Designing a minibinder against a YDG/SRA domain protein

The target is a YDG/SRA domain-containing protein from Sphingobacteriaceae, and the sequence shown may be one domain of it.

Target sequence: MTKPIIFGEIKGIPEGYQFEDRRIMMKDSFRRNWAGGIDGTGKTGVAAIVLLGGYADDEDLGDTIIYTGAGGNEGDSKKQTKDQDWNNRGNAGLLKSMDEGLPVRVIRGAKHKTPFSPKQGYKYAGLYSVIDAWQEVGKSGFKICRYKLEYTGINPHRKTTEEIELDYSTKEKKEPKASF

Starting binder, 76 residues: MSDDEIDDEELEKRRKKQRKKFIKQRKKQFEEEFEKLFKELKEADGDPEERKEVLKALLVLLREYRKFQKYMKENR

Predicted starting complex, target first:
């Protein structure tokens, strides 16, 4: 039996929680599906997404994320060969989450290289809301579905984007180039 | 026939409706969280360390509220 989809926070898994790999996320019901980076459908809405570093058009500004939908690639390639459409399962799911105001758990993987990402594994970034959606021509020359996600969690210890970027910049200057 | 496809006009209607819904939901969320923190602040009277922690949380909430006010001005 497939576990029911759960929206919002998962008991025992606070914002900032780190997982060593995707399989651990599935065991804790934090994310039901591994494939595609999007957990949900047009019928249920999307409960979770993972930023994996695979889509050139993704924009991660910390509290604001412009997320690229699924589809439009052939086979296993991340290269777009045709336009994405709204009827793709994950894309329809993100629209439903926008329509119904369903919260989305955002996870950043280490392969998604930003100041907000963990050095290894995966890190839960908190609850976001899908507050906008549109299509535009992506870097590949094909239309992509884009979704604007905005952080809507409440975390009294959350650092600002500016604080995180400053810490990251400072560590790049002080830390461990091979010139230790 | 795939007559369930979303065209630009339909998408724009959904975006406008969702923007109003998001604002309403977020206002309610902030109201509830402010009420919670003010209650905790009152209950922390006479305990300087607990009061300090509640004030820190209130400052974070106020920062998030200012971002939301900016969003409302830009997305009416």
């Amino acid at each position: 039996m497939t576990k029911p989809i759960i929206f919002g926070e998962i008991k025992g898994i606070p914002e900032g929680y780190q997982f060593e790999d995707r399989r651990i996320m599935m065991k804790d019901s934090f994310r039901r599906n591994w494939a595609g980076g999007i957990d949900g459908t047009g019928k249920t809405g999307v409960a979770a997404i993972v930023l994996l570093g695979g889509y050139a058009d993704d924009e991660d500004l910390g509290d604001t994320i412009i997320y690229t939908g699924a589809g439009g690639n052939e086979g296993d390639s991340k290269k777009q060969t045709k336009d994405q459409d709204w009827n793709n399962r994950g894309n329809a799911g993100l629209l439903k989450s926008m329509d119904e105001g369903l919260p989305v758990r955002v996870i950043r993987g280490a392969k998604h290289k930003t100041p907000f990402s963990p050095k290894q594994g995966y890190k839960y970034a908190g609850l976001y809301s899908v507050i906008d959606a549109w299509q535009e021509v992506g870097k590949s020359g094909f239309k992509i579905c884009r979704y604007k996600l905005e952080y809507t969690g409440i975390n009294p210890h959350r650092k600002t984007t500016e604080e995180i970027e400053l810490d990251y910049s400072t560590k790049e200057k002080k830390e461990p180039k091979a010139s230790f | 026939m795939s007559d369930d496809e979303i065209d630009d006009e339909e998408l724009e209607k959904r975006r406008k409706k969702q923007r109003k819904k998001f604002i309403k939901q977020r206002k309610k969320q902030f109201e509830e969280e402010f009420e919670k923190l003010f209650k905790e602040l009152k209950e922390a009277d006479g305990d300087p360390e607990e009061r300090k922690e509640v004030l820190k949380a209130l400052l974070v909430l106020l920062r998030e509220y200012r971002k939301f006010q900016k969003y409302m001005k830009e997305n009416r």

The target's site spans Trp86, a helix bearing Met98, Asp99 and Glu100, a strand from Ser129 to Trp134, and a mostly looped stretch from Glu150 to Thr160 near Asp63. The binder meets it with two helices and an N-terminal loop. All structures and outcomes here are computed predictions, with no binding measured. Each mutant is compared with its parent, the best design so far.

1. What does lysine in place of the binder's Glu50 do? Result: Computed binding is about the same, and the parent stays. Neither side chain at this second-helix position makes steady contact with the target, which probably explains why the charge reversal is tolerated.

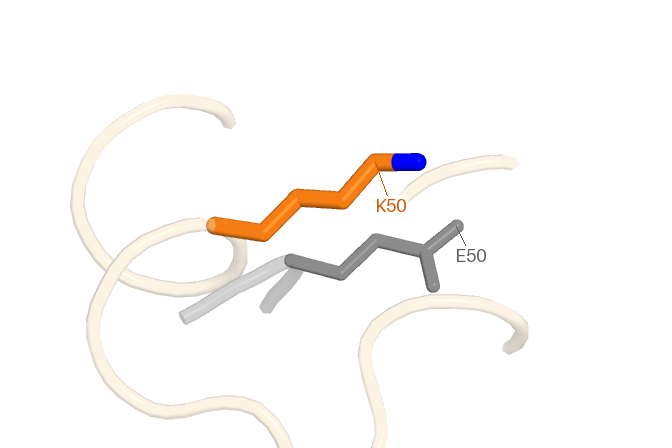
Lysine in place of Glu50, with no target residue near enough to draw; close-ups show old side chains gray, new ones orange and target residues blue. In every panel, a dashed line is a polar contact in that particular model; a bond that most other predictions lack is treated as absent in the text.

2. What follows from tyrosine in place of Phe22 and lysine in place of Glu33, both in the first helix? Result: Computed binding goes up, and this mutant becomes the parent. The ring at 22 still rests on the target's Ser129 and Ile131 but leaves Thr152. Lys33 lies against target Ile154 as glutamate did, while the binder's Leu61 gains contact with that isoleucine and its Gln29 loses it. Neither substitution can be credited alone.

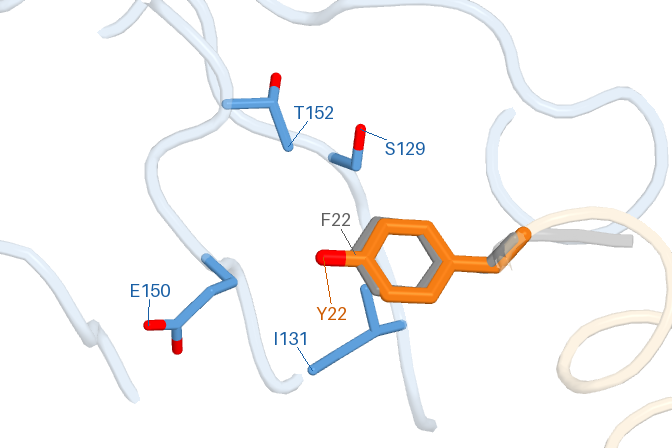
Tyrosine in place of Phe22, with target Ser129, Ile131, Glu150 and Thr152.

3. How does the binder fare with valine in place of Ile6 and lysines in place of Arg14 and Arg26? Result: Computed binding falls sharply, so the parent is retained. In the parent, Ile6 touches target Trp86, Arg14 forms a salt bridge with Asp99, and Arg26 hydrogen-bonds to the Thr152 backbone. Lysine keeps the charge but may lack arginine's reach, although the mutant cannot be placed reliably enough to tell.

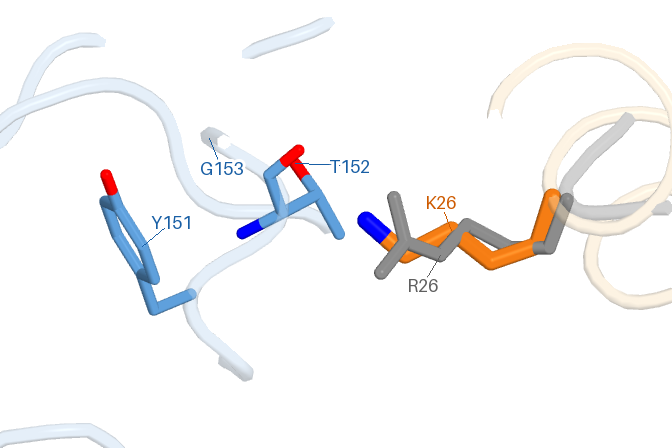
Lysine in place of Arg26, overlaid on the parent's pose, with target Tyr151, Thr152 and Gly153.

4. What about lysines in place of Arg15 and Arg26, with glutamine in place of Tyr22? Result: The combination is predicted to diminish binding and is dropped. Its position on the target is uncertain. It may disturb Arg15's bonds to target Asp132 and Ala133, the aromatic packing against Ser129 and Ile131, or Arg26's hold on Thr152.

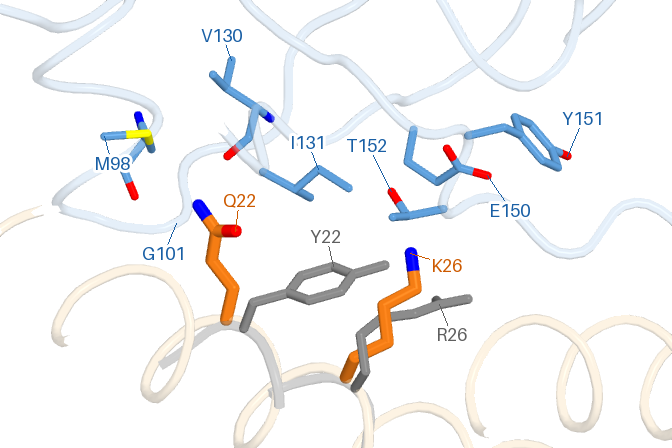
Glutamine in place of Tyr22 and lysine in place of Arg26, overlaid on the parent's pose, with target residues including Ile131 and Thr152.

5. What happens with methionine in place of Gln18, arginine in place of Lys21 and glycine in place of Ala57? Result: Computed binding rises, giving a new parent. Met18 gives up a hydrogen bond to the target's Val130 backbone but stays against the nonpolar Met98 and Ile131. Arg21 keeps lysine's bond to the Asp99 backbone, adds one to that of Met98, and lies along Asp99 and Glu100. Gly57 only grazes target Pro156, where alanine packed. Elsewhere, binder Tyr22 regains Thr152 and binder Tyr71 leaves Ile131. The arginine's wider contacts may help, but its share is not isolated.

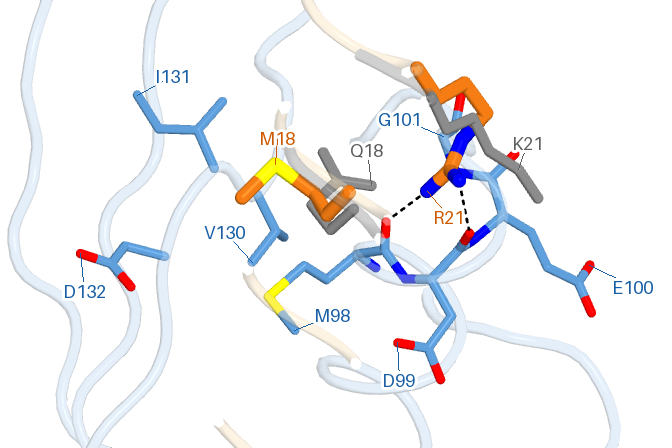
Methionine in place of Gln18 and arginine in place of Lys21, with target residues including Met98, Asp99, Glu100 and Ile131.

6. What is the effect of lysine in place of Arg14, tyrosine in place of Arg21 and glutamate in place of Gln29? Result: Computed binding drops steeply, and the parent stands. No dependable complex emerges. Both arginines engage target Asp99 in the parent, and Gln29 bonds to the Thr152 backbone, so the loss of positive charge and hydrogen-bond donors is a plausible cause.

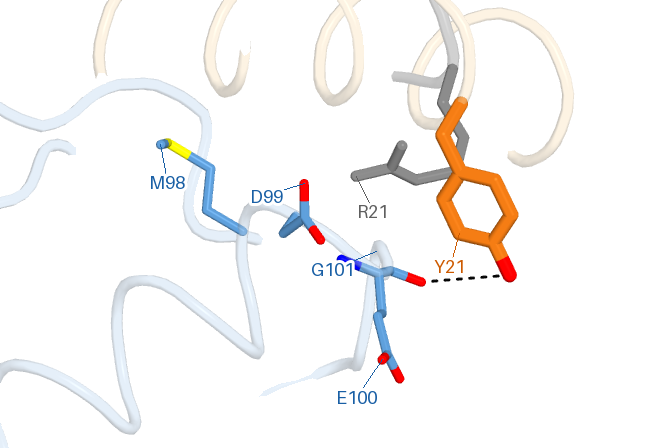
Tyrosine in place of Arg21, with target Met98 through Gly101.

7. How do proline in place of Arg15, glutamine in place of Arg21 and aspartate in place of Glu53 perform? Result: They are predicted to diminish binding greatly and are discarded. The mutant's placement is unresolved. The parent's Glu53 only brushes target His157, so suspicion falls on losing the arginines at target Asp132 and Asp99, and on proline's tendency to break a helix.

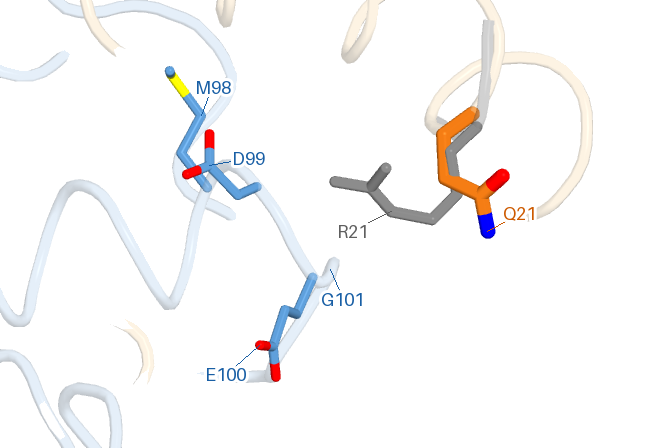
Glutamine in place of Arg21, overlaid on the parent's pose, with target Met98 through Gly101.

8. What does histidine in place of Arg26 do alone? Result: Computed binding goes down, so arginine stays. Both side chains sit against target Thr152, and the contacts do not explain the difference.

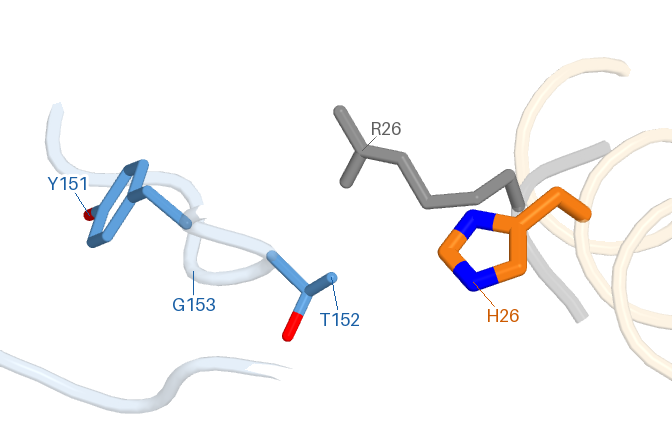
Histidine in place of Arg26, with target Tyr151, Thr152 and Gly153.

9. What comes of leucine in place of Glu64, in the second helix? Result: This substitution is predicted to boost binding greatly and is carried forward. Glutamate sat near the target's Asp63, negative beside negative, whereas leucine nestles against Tyr151. Trading repulsion for nonpolar contact probably explains the gain. The binder's Arg15 also reaches target Met98, and its Arg26 gains hydrogen bonds to the Tyr151 and Gly153 backbones.

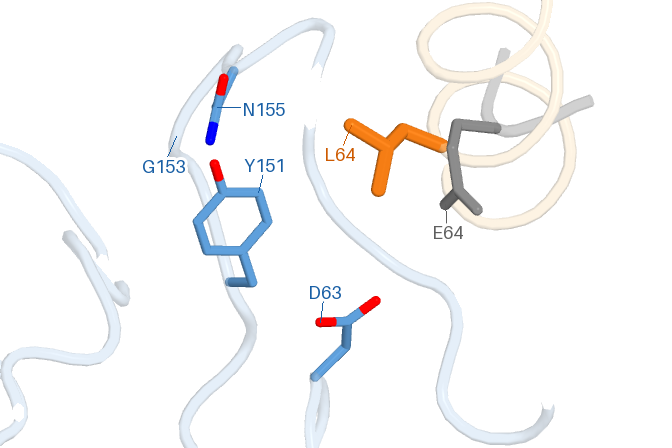
Leucine in place of Glu64, with target Asp63, Tyr151, Gly153 and Asn155.

10. What about serine in place of Arg21 and aspartate in place of Lys67? Result: Computed binding declines, and neither is kept. Serine loses arginine's contacts with target Asp99 and Glu100. Lys67 has a hydrogen bond to target Thr64 and a salt bridge with Glu150, while aspartate instead brings a like charge near Asp63. Either change could be costly.

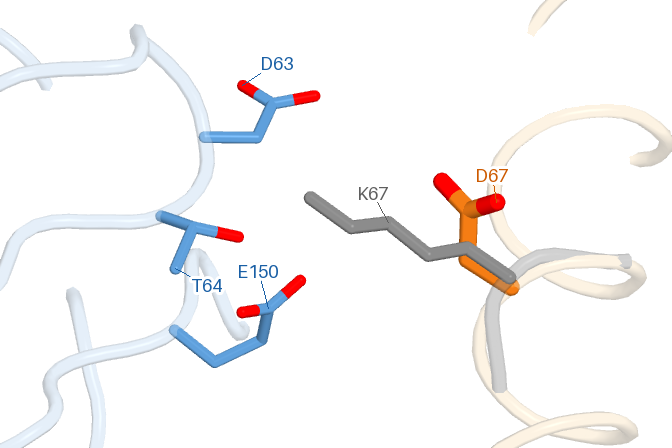
Aspartate in place of Lys67, with target Asp63, Thr64 and Glu150.

11. What follows from serine in place of Glu5, arginine in place of Lys33 and leucine in place of Gly57? Result: Computed binding goes far down, leaving the parent in place. Position 5 skims target Asn87 either way. Arg33 keeps contact with target Ile154, loses Pro156 and bonds to the Thr152 backbone, while Leu57 meets Pro156 more fully than glycine. These contacts do not account for so large a loss.

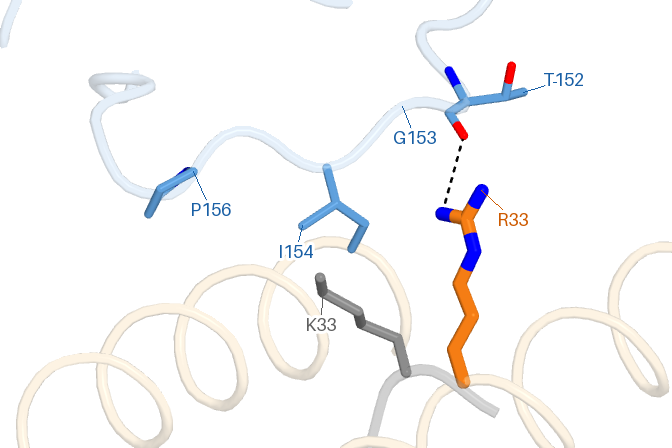
Arginine in place of Lys33, with target Thr152, Gly153, Ile154 and Pro156.

12. How does glutamine in place of Arg15 fare? Result: Computed binding holds roughly steady, and the parent is kept. Glutamine preserves the contacts with target Met98 and Ala133 and replaces the salt bridge to Asp132 with a hydrogen bond, suggesting that charge is dispensable here.

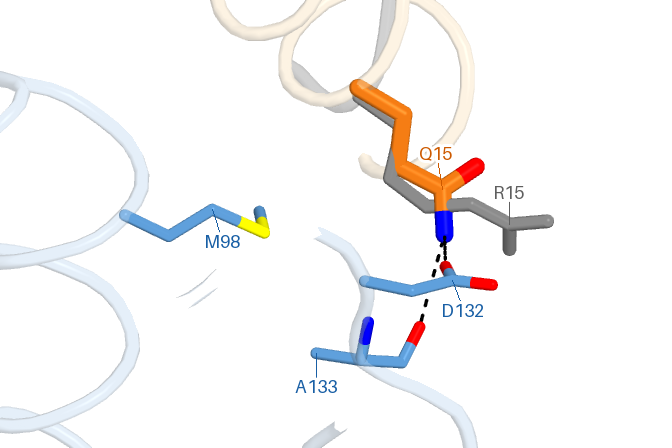
Glutamine in place of Arg15, with target Met98, Asp132 and Ala133.

13. What happens with tyrosine in place of Arg21, isoleucine in place of Lys56, glutamate in place of Val60 and threonine in place of Arg63? Result: Computed binding plunges, and the mutant is set aside. It cannot be positioned with confidence. In the parent, Lys56 scarcely reaches the target, but Arg21 holds target Asp99, Val60 rests on Pro156 and Arg158, and Arg63 pairs with Asp63 and contacts Arg158 and Thr160. Disrupting any of these could contribute.

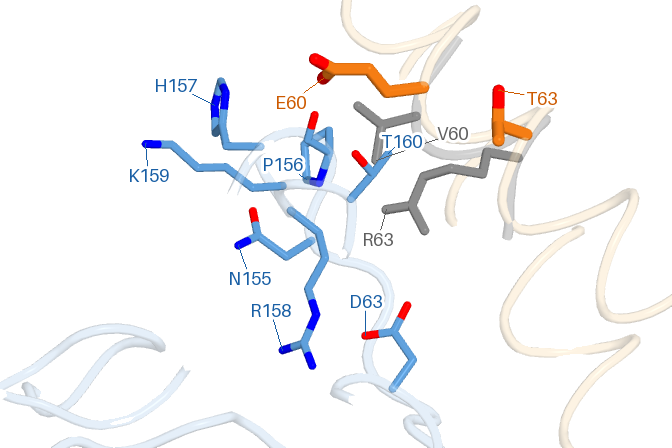
Glutamate in place of Val60 and threonine in place of Arg63, overlaid on the parent's pose, with target Asp63 and Asn155 through Thr160.

14. What do glutamine in place of Met18 and threonine in place of Val60 do? Result: Computed binding hardly moves, so the parent stays. Both retain their packing and add a hydrogen bond to the target's backbone, at Val130 and Pro156 respectively, while binder Arg15 leaves Met98. The new bonds may only repay the cost of taking polar groups out of water.

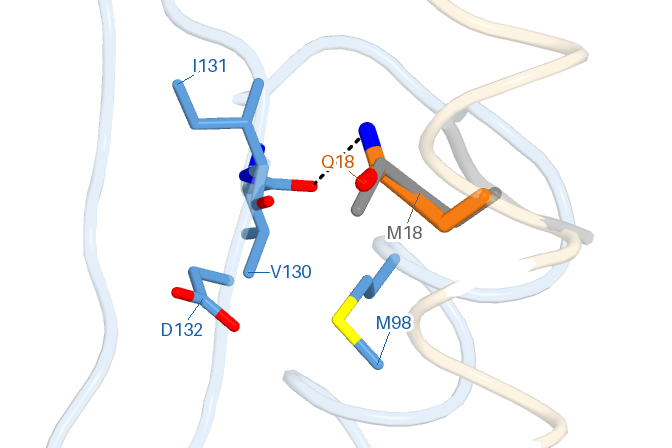
Glutamine in place of Met18, with target Met98, Val130, Ile131 and Asp132.

15. What about threonine in place of Asp4, in the N-terminal loop? Result: Computed binding is essentially unchanged, and aspartate stays. Its backbone hydrogen bond to target Asn87 gives way to a glancing contact, so that bond appears to matter little.

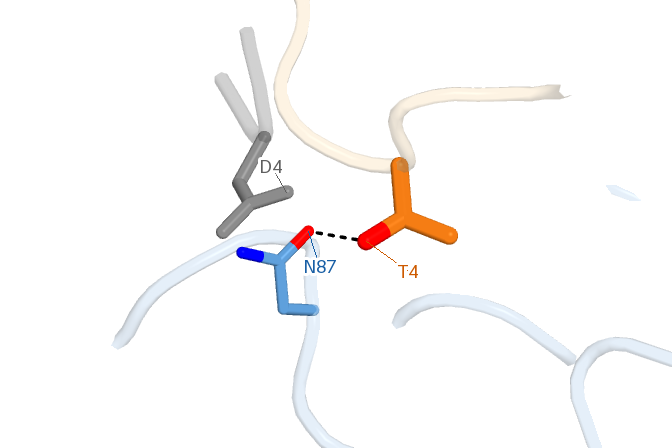
Threonine in place of Asp4, with the parent overlaid on the mutant's pose, beside target Asn87.

16. What comes of valines in place of Ile6 and Leu61, methionine in place of Arg26 and threonine in place of Val60? Result: Together they are predicted to boost binding, and all are kept. Val6 stays on target Trp86. Met26 gives up arginine's backbone hydrogen bonds but lies against Ile154 as well as Thr152. Thr60 adds a bond to the Pro156 backbone, and Val61 touches Pro156 besides Ile154. Elsewhere, binder Leu11 gains Ala133, binder Leu37 replaces Lys33 against Pro156, binder Gln29 loses its bond to Thr152, and binder Arg63 nears the like-charged Arg158. Broader nonpolar packing may outweigh the losses, though no single substitution can claim the gain.

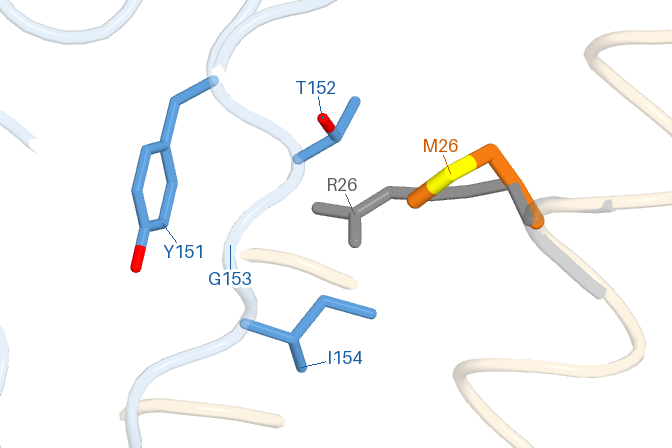
Methionine in place of Arg26, with target Tyr151 through Ile154.

Mutant 16 is the best design overall, with computed binding far above the starting binder's and a confidently predicted interface.

Final sequence: MSDDEVDDEELEKRRKKMRKRYIKQMKKQFEEKFEKLFKELKEADGDPEERKEVLKGLLTVLRLYRKFQKYMKENR

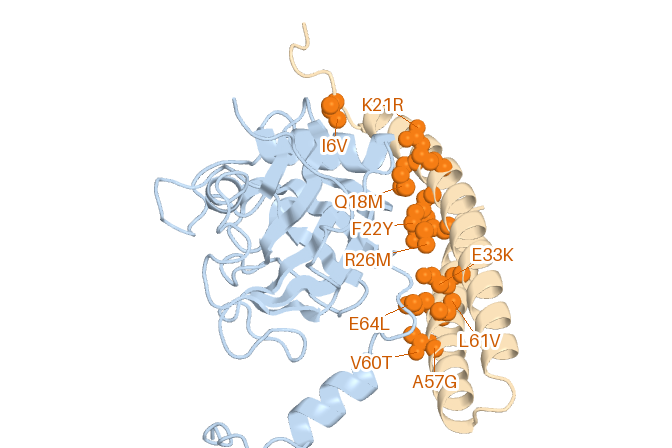
The final complex, with the target pale blue, the binder pale orange and side chains that differ from the start as orange spheres.

What does this target want from a binder? The predictions favor nonpolar packing bordered by polar contacts to its acidic residues. The clearest preference is at binder position 64, for leucine against target Tyr151 over an acid near Asp63. The binder's Met26, Phe30, Leu37 and Val61 cover target Ile154 and Pro156, with valine or threonine suiting position 60. An aromatic ring at 22 and methionine or glutamine at 18 cover target Ile131, and aliphatic side chains at 6 and 11 meet Trp86.

Along the border, the favored design sets its Arg14 and Arg21 at target Asp99, its Arg63 at Asp63 and its Lys67 at Glu150, while arginine or glutamine at 15 serves Asp132. The predictions argue against acids facing target Asp63 and against histidine at binder position 26. Proline in the first helix and replacements for the binder's Arg14 or Arg21 also look best avoided, though those were tried only alongside other substitutions.